Biochemist: The target is a cupin from Paracoccaceae.

Target sequence: MLWKNVSFNEITGQGSYLMIMSPGTKCNPHRHNGDEEFFIVEGDLQDNDGHIYVAGEFVSLAAGSEHFSVSPSGCKLVVTQRGLETNYRHGEWAPK

Starting binder sequence: PPPRRVFNAGELRFAIASLTDDELERAYRRAQRAFDDDVGDTAELAVAIAVLWEKGRLDDIRRR

Modelled complex:
């Protein structure tokens, strides 16, 4: 899995980045505090509920989503997030 | 599960891919500004980035 920043700000959790997933690559489970949106440039991406997104589709997942995904044949996508802070700053939710 | 929306952005992708380099850069900056202002549709931003990426122009645009 390759990641490249475009405009993503680690402090605000907002902005865009690129992702390339090899066939069978899995994104680990994570939680979003803001909307997570992505455009499939090529290939496919399967969500944890079994739904498959294909090239040309734009996807918007509402804030509060917790999911993981896998790319069966590999994919390229553009990700845009509107989280205020949180997936990477508080992503290590500390047990309390 | 949380709500999700999925739609085919093929017509948008075709329109943006047909732009000249100057038009594409302006479309990207306009879409980025709309995103920063929390208005409008984020699909245009994502597709503009995708087209810039496919053309190998993304690094140049980010420097502005």
């Amino acid at each position: 899995m390759l990641w490249k920043n475009v405009s993503f700000n680690e402090i605000t959790g907002q902005g865009s980045y690129l992702m390339i997933m090899s066939p069978g690559t899995k994104c680990n489970p994570h939680r979003h505090n803001g909307d997570e949106e992505f455009f499939i440039v090529e290939g496919d991406l399967q969500d944890n509920d079994g739904h498959i997104y294909v090239a040309g589709e734009f996807v918007s997942l509402a804030a509060g989503s917790e999911h993981f995904s896998v790319s069966p044949s590999g994919c390229k996508l553009v990700v845009t997030q509107r989280g205020l802070e949180t997936n990477y700053r508080h992503g290590e939710w500390a047990p309390k | 599960p949380p709500p999700r929306r999925v739609f085919n952005a093929g017509e948008l992708r075709f329109a943006i891919a047909s732009l000249t380099d100057d038009e594409l850069e302006r479309a990207y900056r306009r879409a980025q500004r709309a995103f920063d202002d929390d208005v409008g549709d984020t699909a245009e931003l994502a597709v503009a980035i995708a087209v810039l990426w496919e053309k190998g122009r993304l690094d140049d645009i980010r420097r502005r």

Structural biologist: The structures and the changes in binding described here are all predictions, not measurements.

Biochemist: What does Arg13Gln/Asp38Asn/Ala43Leu do to the binder?

Structural biologist: Arg13 touches the target's Phe39 and hydrogen-bonds to its Val41 backbone, Asp38 forms a salt bridge with target Arg82, and Ala43 rests on target Phe58. The mutant ranks better and becomes the best design so far. Gln13 and Leu43 keep the phenylalanine contacts, while Asn38 hydrogen-bonds to Arg82. The binder's Gly40 backbone and Thr42 gain hydrogen bonds to target Arg82 and Thr80, respectively. Their loop may be better seated, though no single mutation can take credit.

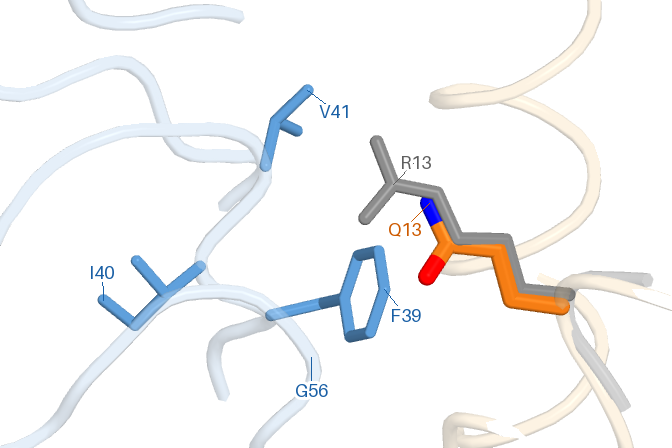
Arg13Gln, with the old side chain gray, the new one orange, and target residues including Phe39 and Val41 blue. Throughout, dashed lines are the polar contacts of just the one model drawn; the text counts only contacts that most of the models share.

Biochemist: Building on that, what about Phe35His/Asp59Glu?

Structural biologist: Phe35, in the second helix, covers target Gln14, Gly15 and Thr80 through Arg82; Asp59 pairs with target Lys4. Predicted binding is essentially unchanged, so neither mutation is kept. Glu59 preserves the salt bridge, while His35 contacts only Gln14, retaining the backbone hydrogen bond. Another flat ring may be an adequate substitute.

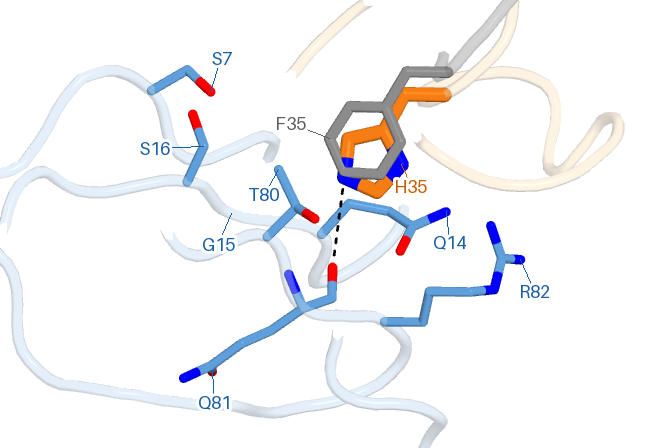
Phe35His beside target Gln14, Thr80 and Arg82.

Biochemist: And Arg5Ala/Phe35Glu?

Structural biologist: Arg5, in the binder's strand, lies against target Ser60 and pairs with its backbone; Phe35 covers the target's Gln14 patch. This mutant ranks worse. Ala5 keeps the backbone pairing. Glu35 trades the ring's contacts for a salt bridge to target Arg82, which loses its hydrogen bond to binder Asn38. The charge pair probably cannot repay those losses.

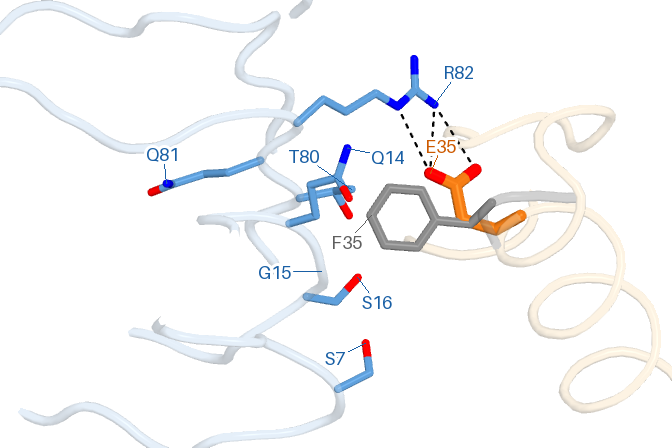
Phe35Glu with target Gln14, Gly15 and Arg82.

Biochemist: How does Arg4Thr/Ala9Met fare?

Structural biologist: The strand's Arg4 forms salt bridges with target Asp47 and Asp49 and lies against His51, Tyr53 and Leu61. Ala9, in the following loop, contacts target Phe39 and Gly56. Predicted binding is far weaker. Met9 adds contact with target Phe58, but Thr4 offers only a backbone hydrogen bond to target Ser60. Losing arginine's charge and reach is the likelier cause.

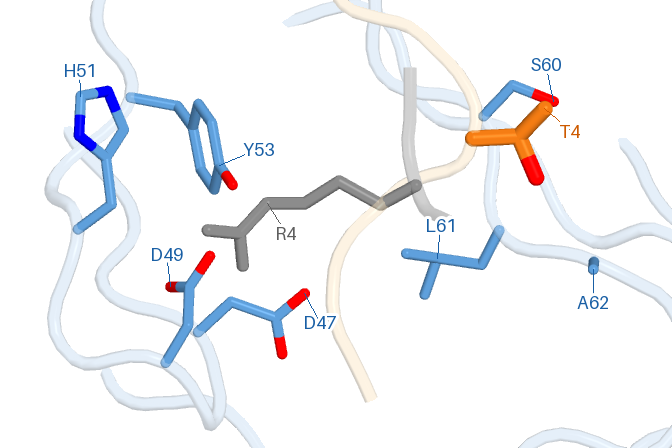
Arg4Thr near target Asp47, Asp49 and Tyr53.

Biochemist: What happens with Pro1Leu/Asp41Ser/Ala50Val?

Structural biologist: Pro1 has no lasting contact, loop residue Asp41 grazes target Glu37 and Arg82, and Ala50, in the third helix, meets target Phe39. The mutant ranks far worse. Val50 additionally reaches target Val41 and Val78, but binder Ala46 loses Val78 and binder Phe35 loses some contacts. A branched side chain may crowd the helix, although Asp41Ser could also matter.

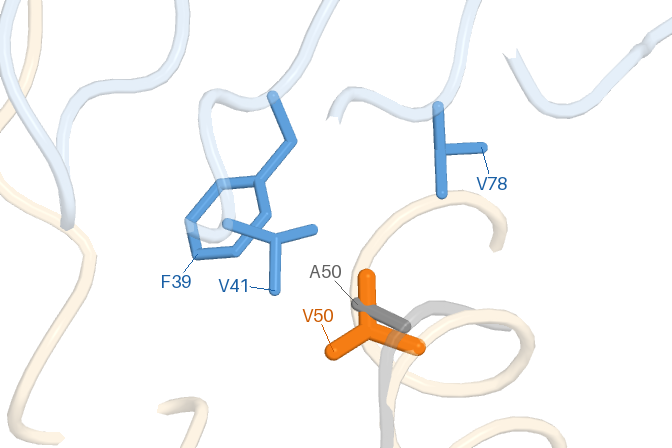
Ala50Val among target Phe39, Val41 and Val78.

Biochemist: What about Phe35Pro/Leu45Glu?

Structural biologist: Phe35 spans the target's Gln14 and Arg82, while Leu45, in the third helix, brushes its Thr80. This is expected to be a much weaker binder. Neither new residue holds a contact, and binder Asn38 and Gly40 lose their bonds to Arg82. Proline removes the aromatic ring and probably distorts its helix too.

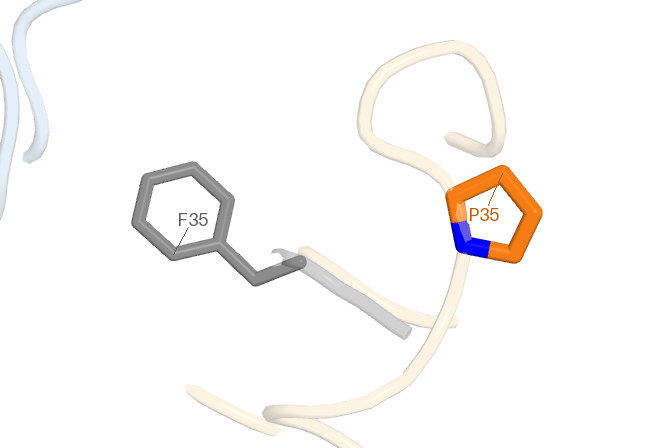
Phe35Pro, with the old binder overlaid on the new pose and no target residue near enough to draw.

Biochemist: And Ala50Leu/Glu54Asn/Arg62Leu?

Structural biologist: Ala50 touches target Phe39, Glu54 touches target Val41, and Arg62, in the tail, hydrogen-bonds to the target backbone at Asn5 and Val6. Predicted binding is weaker. Leu50 reaches Val41, Asn54 disengages, and Leu62 merely rests against Val6. Binder Trp53 loses target Val41 and Val78, again suggesting that bulk at position 50 displaces neighbours.

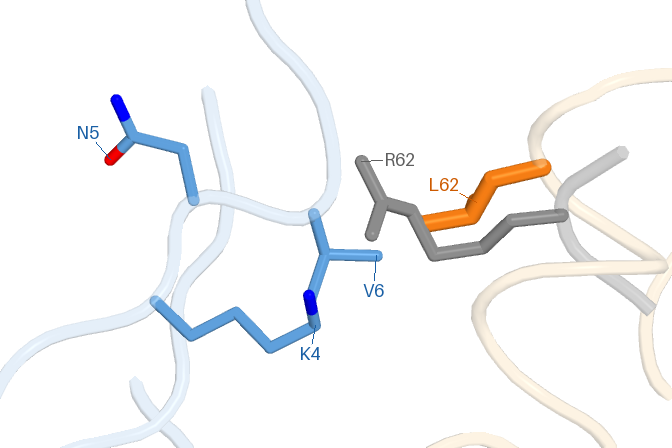
Arg62Leu alongside target Lys4, Asn5 and Val6.

Biochemist: How does Tyr28Trp/Leu43Asn/Ile49Leu compare?

Structural biologist: Tyr28 skims target Val6; in the third helix, Leu43 meets target Phe58 and Ile49 meets target Val6 and Val78. It ranks worse. Trp28 makes no stable contact, and Asn43 and Leu49 keep the same partners, but binder Gly40 and Thr42 lose backbone hydrogen bonds. Polar asparagine may suit Phe58 less well than leucine does.

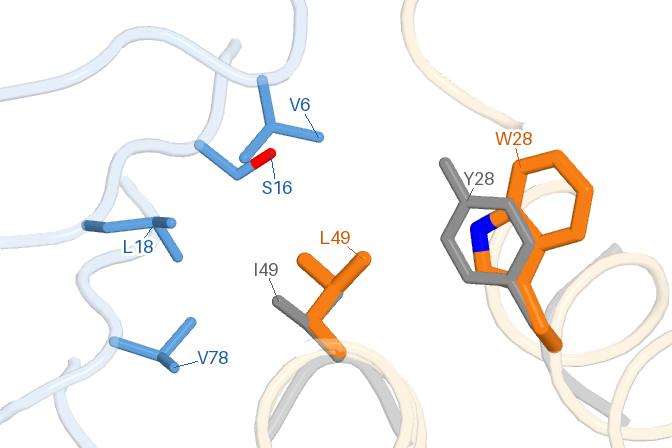
Ile49Leu and Tyr28Trp with target Val6, Leu18 and Val78.

Biochemist: What does the reversion Asn38Asp/Leu43Ala show?

Structural biologist: Asn38 hydrogen-bonds to target Arg82, and Leu43 lies on target Phe58. Reverting them makes predicted binding weaker. The salt bridge returns and Ala43 still touches Phe58, but binder Phe35 loses its bond to target Gln14 and its contact with Thr80. Since the binder retains Gln13, at least one of Asn38 and Leu43 appears to help.

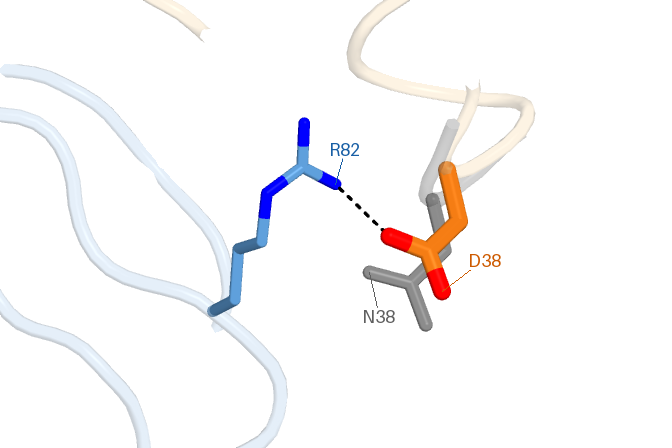
Asn38Asp next to target Arg82.

Biochemist: What about Tyr28Lys/Phe35Ile?

Structural biologist: Both sit in the second helix, Tyr28 just reaching target Val6 and Phe35 covering the target's Gln14 patch. The mutant ranks far worse. Lys28 has no steady partner, and Ile35 only grazes target Thr80. Hydrophobicity without a flat ring seems insufficient, though Lys28 may share the blame.

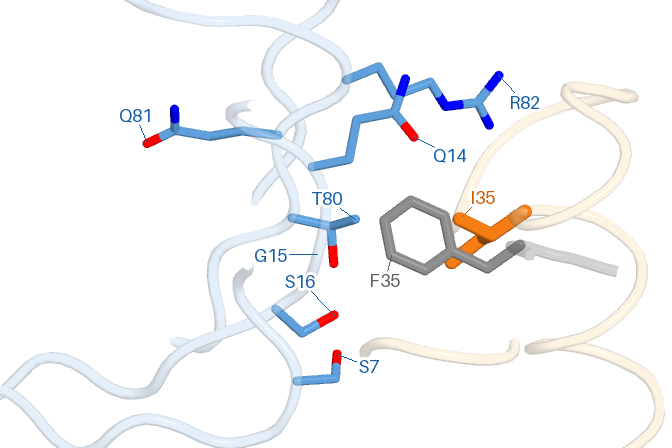
Phe35Ile near target Gln14, Thr80 and Arg82.

Biochemist: And Phe7Tyr/Ala50Val/Arg62Tyr?

Structural biologist: Phe7 pairs with the target's Phe58 backbone, Ala50 touches its Phe39, and Arg62 bonds to its Asn5 and Val6. A weaker binder is expected. Tyr7 keeps the pairing and leans on Phe58, but Tyr62 disengages. Val50 gains target Val41 and Val78 while binder Trp53 and Glu54 lose Val41, so crowding and a loosened tail are both plausible causes.

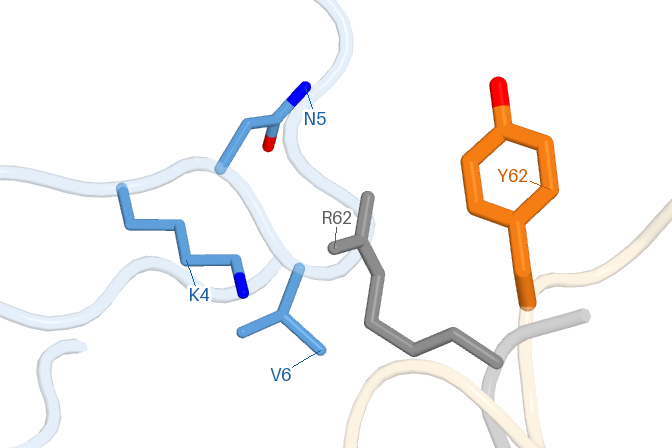
Arg62Tyr beside target Lys4, Asn5 and Val6.

Biochemist: What comes of Gly10Arg/Ala46Val?

Structural biologist: Gly10, in the first helix, hardly reaches target Gly56; Ala46, in the third, touches target Phe58 and Val78. Predicted binding is stronger, making this the best design so far. Arg10 settles against Gly56, and Val46 adds target Phe39 to alanine's partners. Valine plausibly fills spare hydrophobic space, though its effect is not separated from that of Arg10.

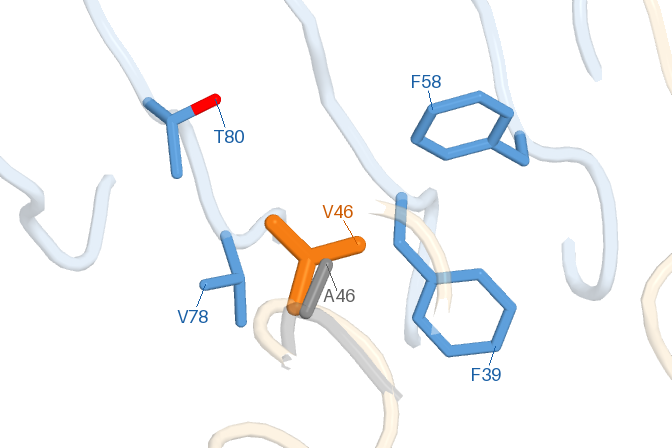
Ala46Val among target Phe39, Phe58 and Val78.

Biochemist: From that design, what does Ala9Lys/Val46Leu do?

Structural biologist: Ala9 touches target Phe39 and bonds to the Gly56 backbone; Val46 sits among target Phe39, Phe58 and Val78. The mutant ranks worse. Lys9 keeps the bond but loses Phe39. Leu46 extends to target residues including Glu37 and Thr80, yet the binder's loop at 40 to 42 loses contacts. Leucine may overfill the space: touching more need not mean fitting better.

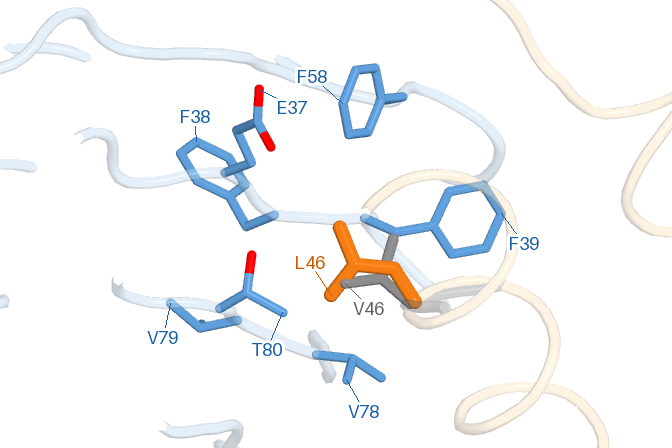
Val46Leu with target Glu37, Phe39, Phe58 and Val78.

Biochemist: How about Asp41Gln/Arg64Met?

Structural biologist: Asp41 now rests against target Phe58, and the terminal Arg64 has no regular partner on the target. Predicted binding is weaker. Gln41 keeps Phe58 and adds target Glu37, while Met64 stays free. The contacts do not explain this result.

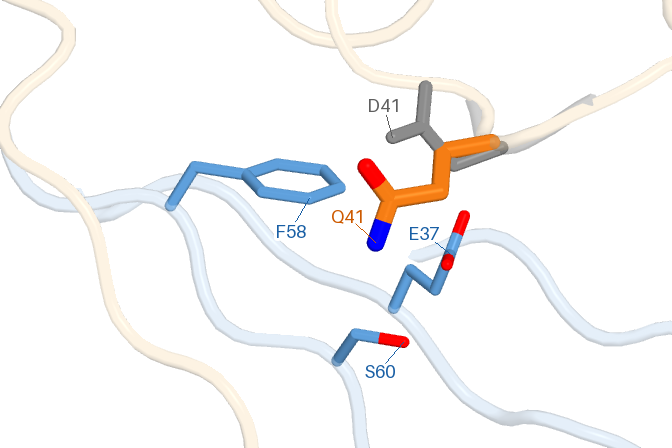
Asp41Gln near target Glu37, Phe58 and Ser60.

Biochemist: And Pro1Arg/Ala31Gly/Arg62Leu?

Structural biologist: Of these, only Arg62 engages the target, bonding to Asn5, Val6 and His90 while sitting near the like-charged Lys4. The mutant ranks about the same and is not kept. Leu62 retains only contact with Val6, while Arg1 forms a salt bridge with target Asp49. That bridge and reduced repulsion may offset the lost hydrogen bonds.

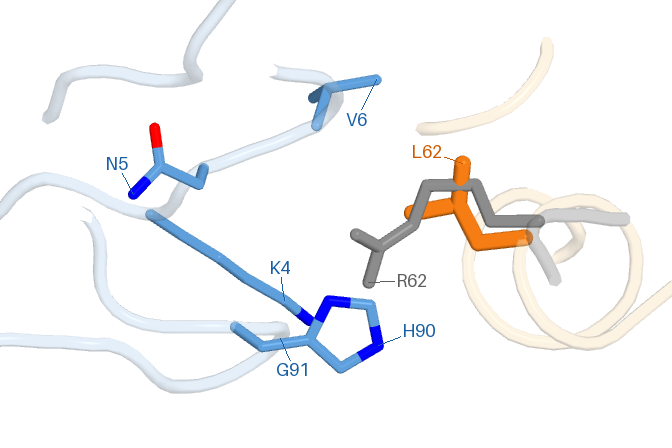
Arg62Leu with target Lys4, Val6 and His90.

Biochemist: What happens with Gln32Thr/Trp53Lys?

Structural biologist: Gln32 brushes target Ser7, while Trp53, in the third helix, spreads over target Leu18, Ile20, Val41, Lys76, Val78 and Trp93. This is expected to be a weaker binder. Thr32 holds no contact and Lys53 keeps only Leu18. A slender, charged chain probably cannot replace a broad ring on this largely hydrophobic surface.

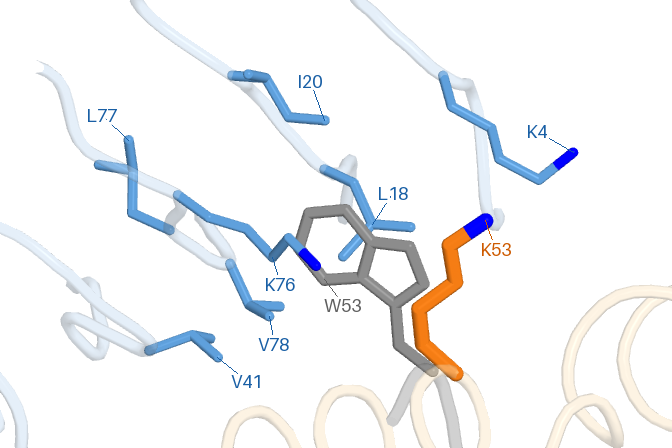
Trp53Lys facing target Leu18, Ile20, Val41 and Val78.

Biochemist: What about Phe7Asn/Phe35Glu?

Structural biologist: Phe7 both lies against target Phe58 and pairs with its backbone; Phe35 covers the target's Gln14 patch. It ranks worse. Asn7 retains only the backbone pairing, and Glu35 again has just a salt bridge to target Arg82. Lost aromatic packing at either site could account for it.

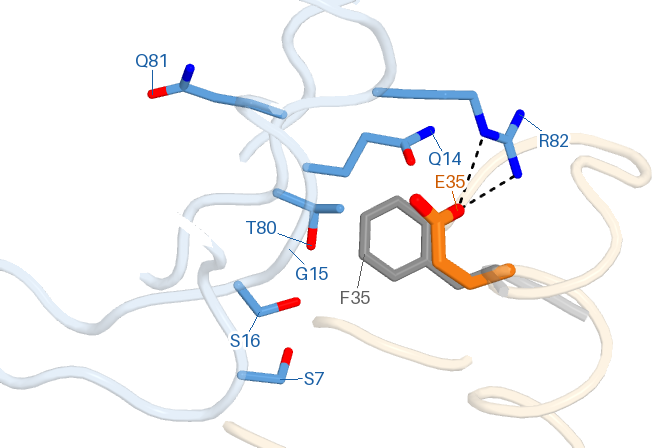
Phe35Glu beside target Gln14, Thr80 and Arg82.

Biochemist: How does Ala9Thr/Thr42Gln/Trp53Tyr fare?

Structural biologist: Ala9 contacts target Phe39 and Gly56, Thr42 hydrogen-bonds to target Glu37 and Thr80, and Trp53 covers the patch around target Leu18. Predicted binding is far weaker. Thr9 swaps Phe39 for target Phe58, Gln42 touches Glu37 without hydrogen bonding, and Tyr53 reaches only Leu18. Disturbing several anchors together probably explains the large drop.

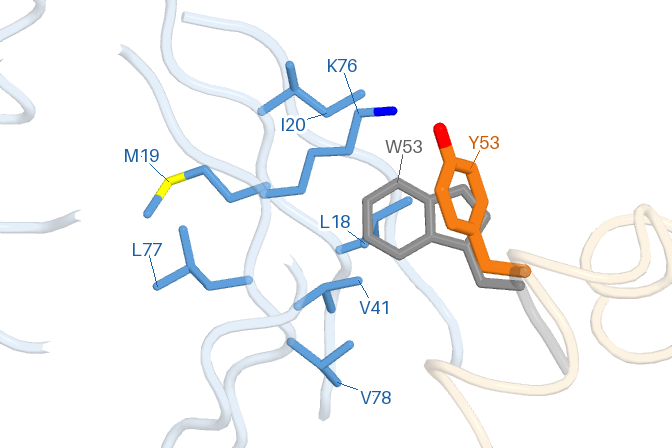
Trp53Tyr with target Leu18, Ile20, Val41 and Val78.

Biochemist: Which design is best overall?

Structural biologist: The one carrying Gly10Arg/Arg13Gln/Asp38Asn/Ala43Leu/Ala46Val, which ranks far better than the start and has a confidently predicted interface.

Its sequence: PPPRRVFNARELQFAIASLTDDELERAYRRAQRAFDDNVGDTLELVVAIAVLWEKGRLDDIRRR

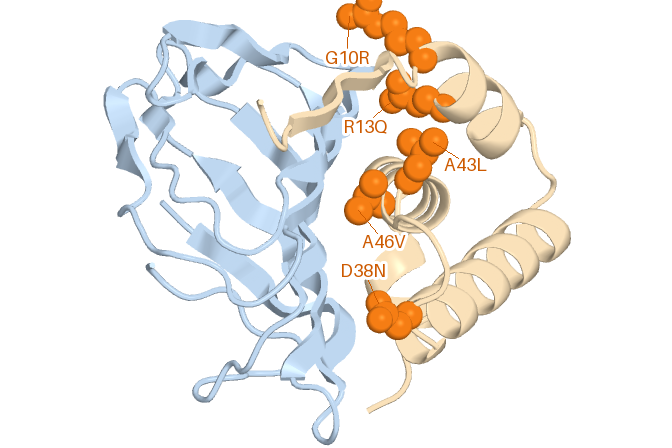
The final complex, with the target pale blue, the binder pale orange and side chains that differ from the start as orange spheres.

Biochemist: So what does this target want from a binder?

Structural biologist: The predictions favor a binder strand paired with the target backbone at Phe58 and Ser60, with Arg4 reaching the target's acidic Asp47 and Asp49. Over target Phe39, Phe58 and Val78, they favor closely sized hydrophobic side chains: the binder's Leu43, Val46 and small Ala9 and Ala50. They also favor broad Trp53 on the target's Leu18 patch, a flat ring at binder position 35, and a loop whose Asn38, Gly40 and Thr42 hydrogen-bond to the polar patch of target Arg82, Glu37 and Thr80.

Because the mutations come in groups, these individual preferences are inferences. They argue against shortening binder Arg4, enlarging Ala50, going from valine to leucine at 46, or replacing the rings at 35 and 53 with charged side chains, even when a new salt bridge is on offer.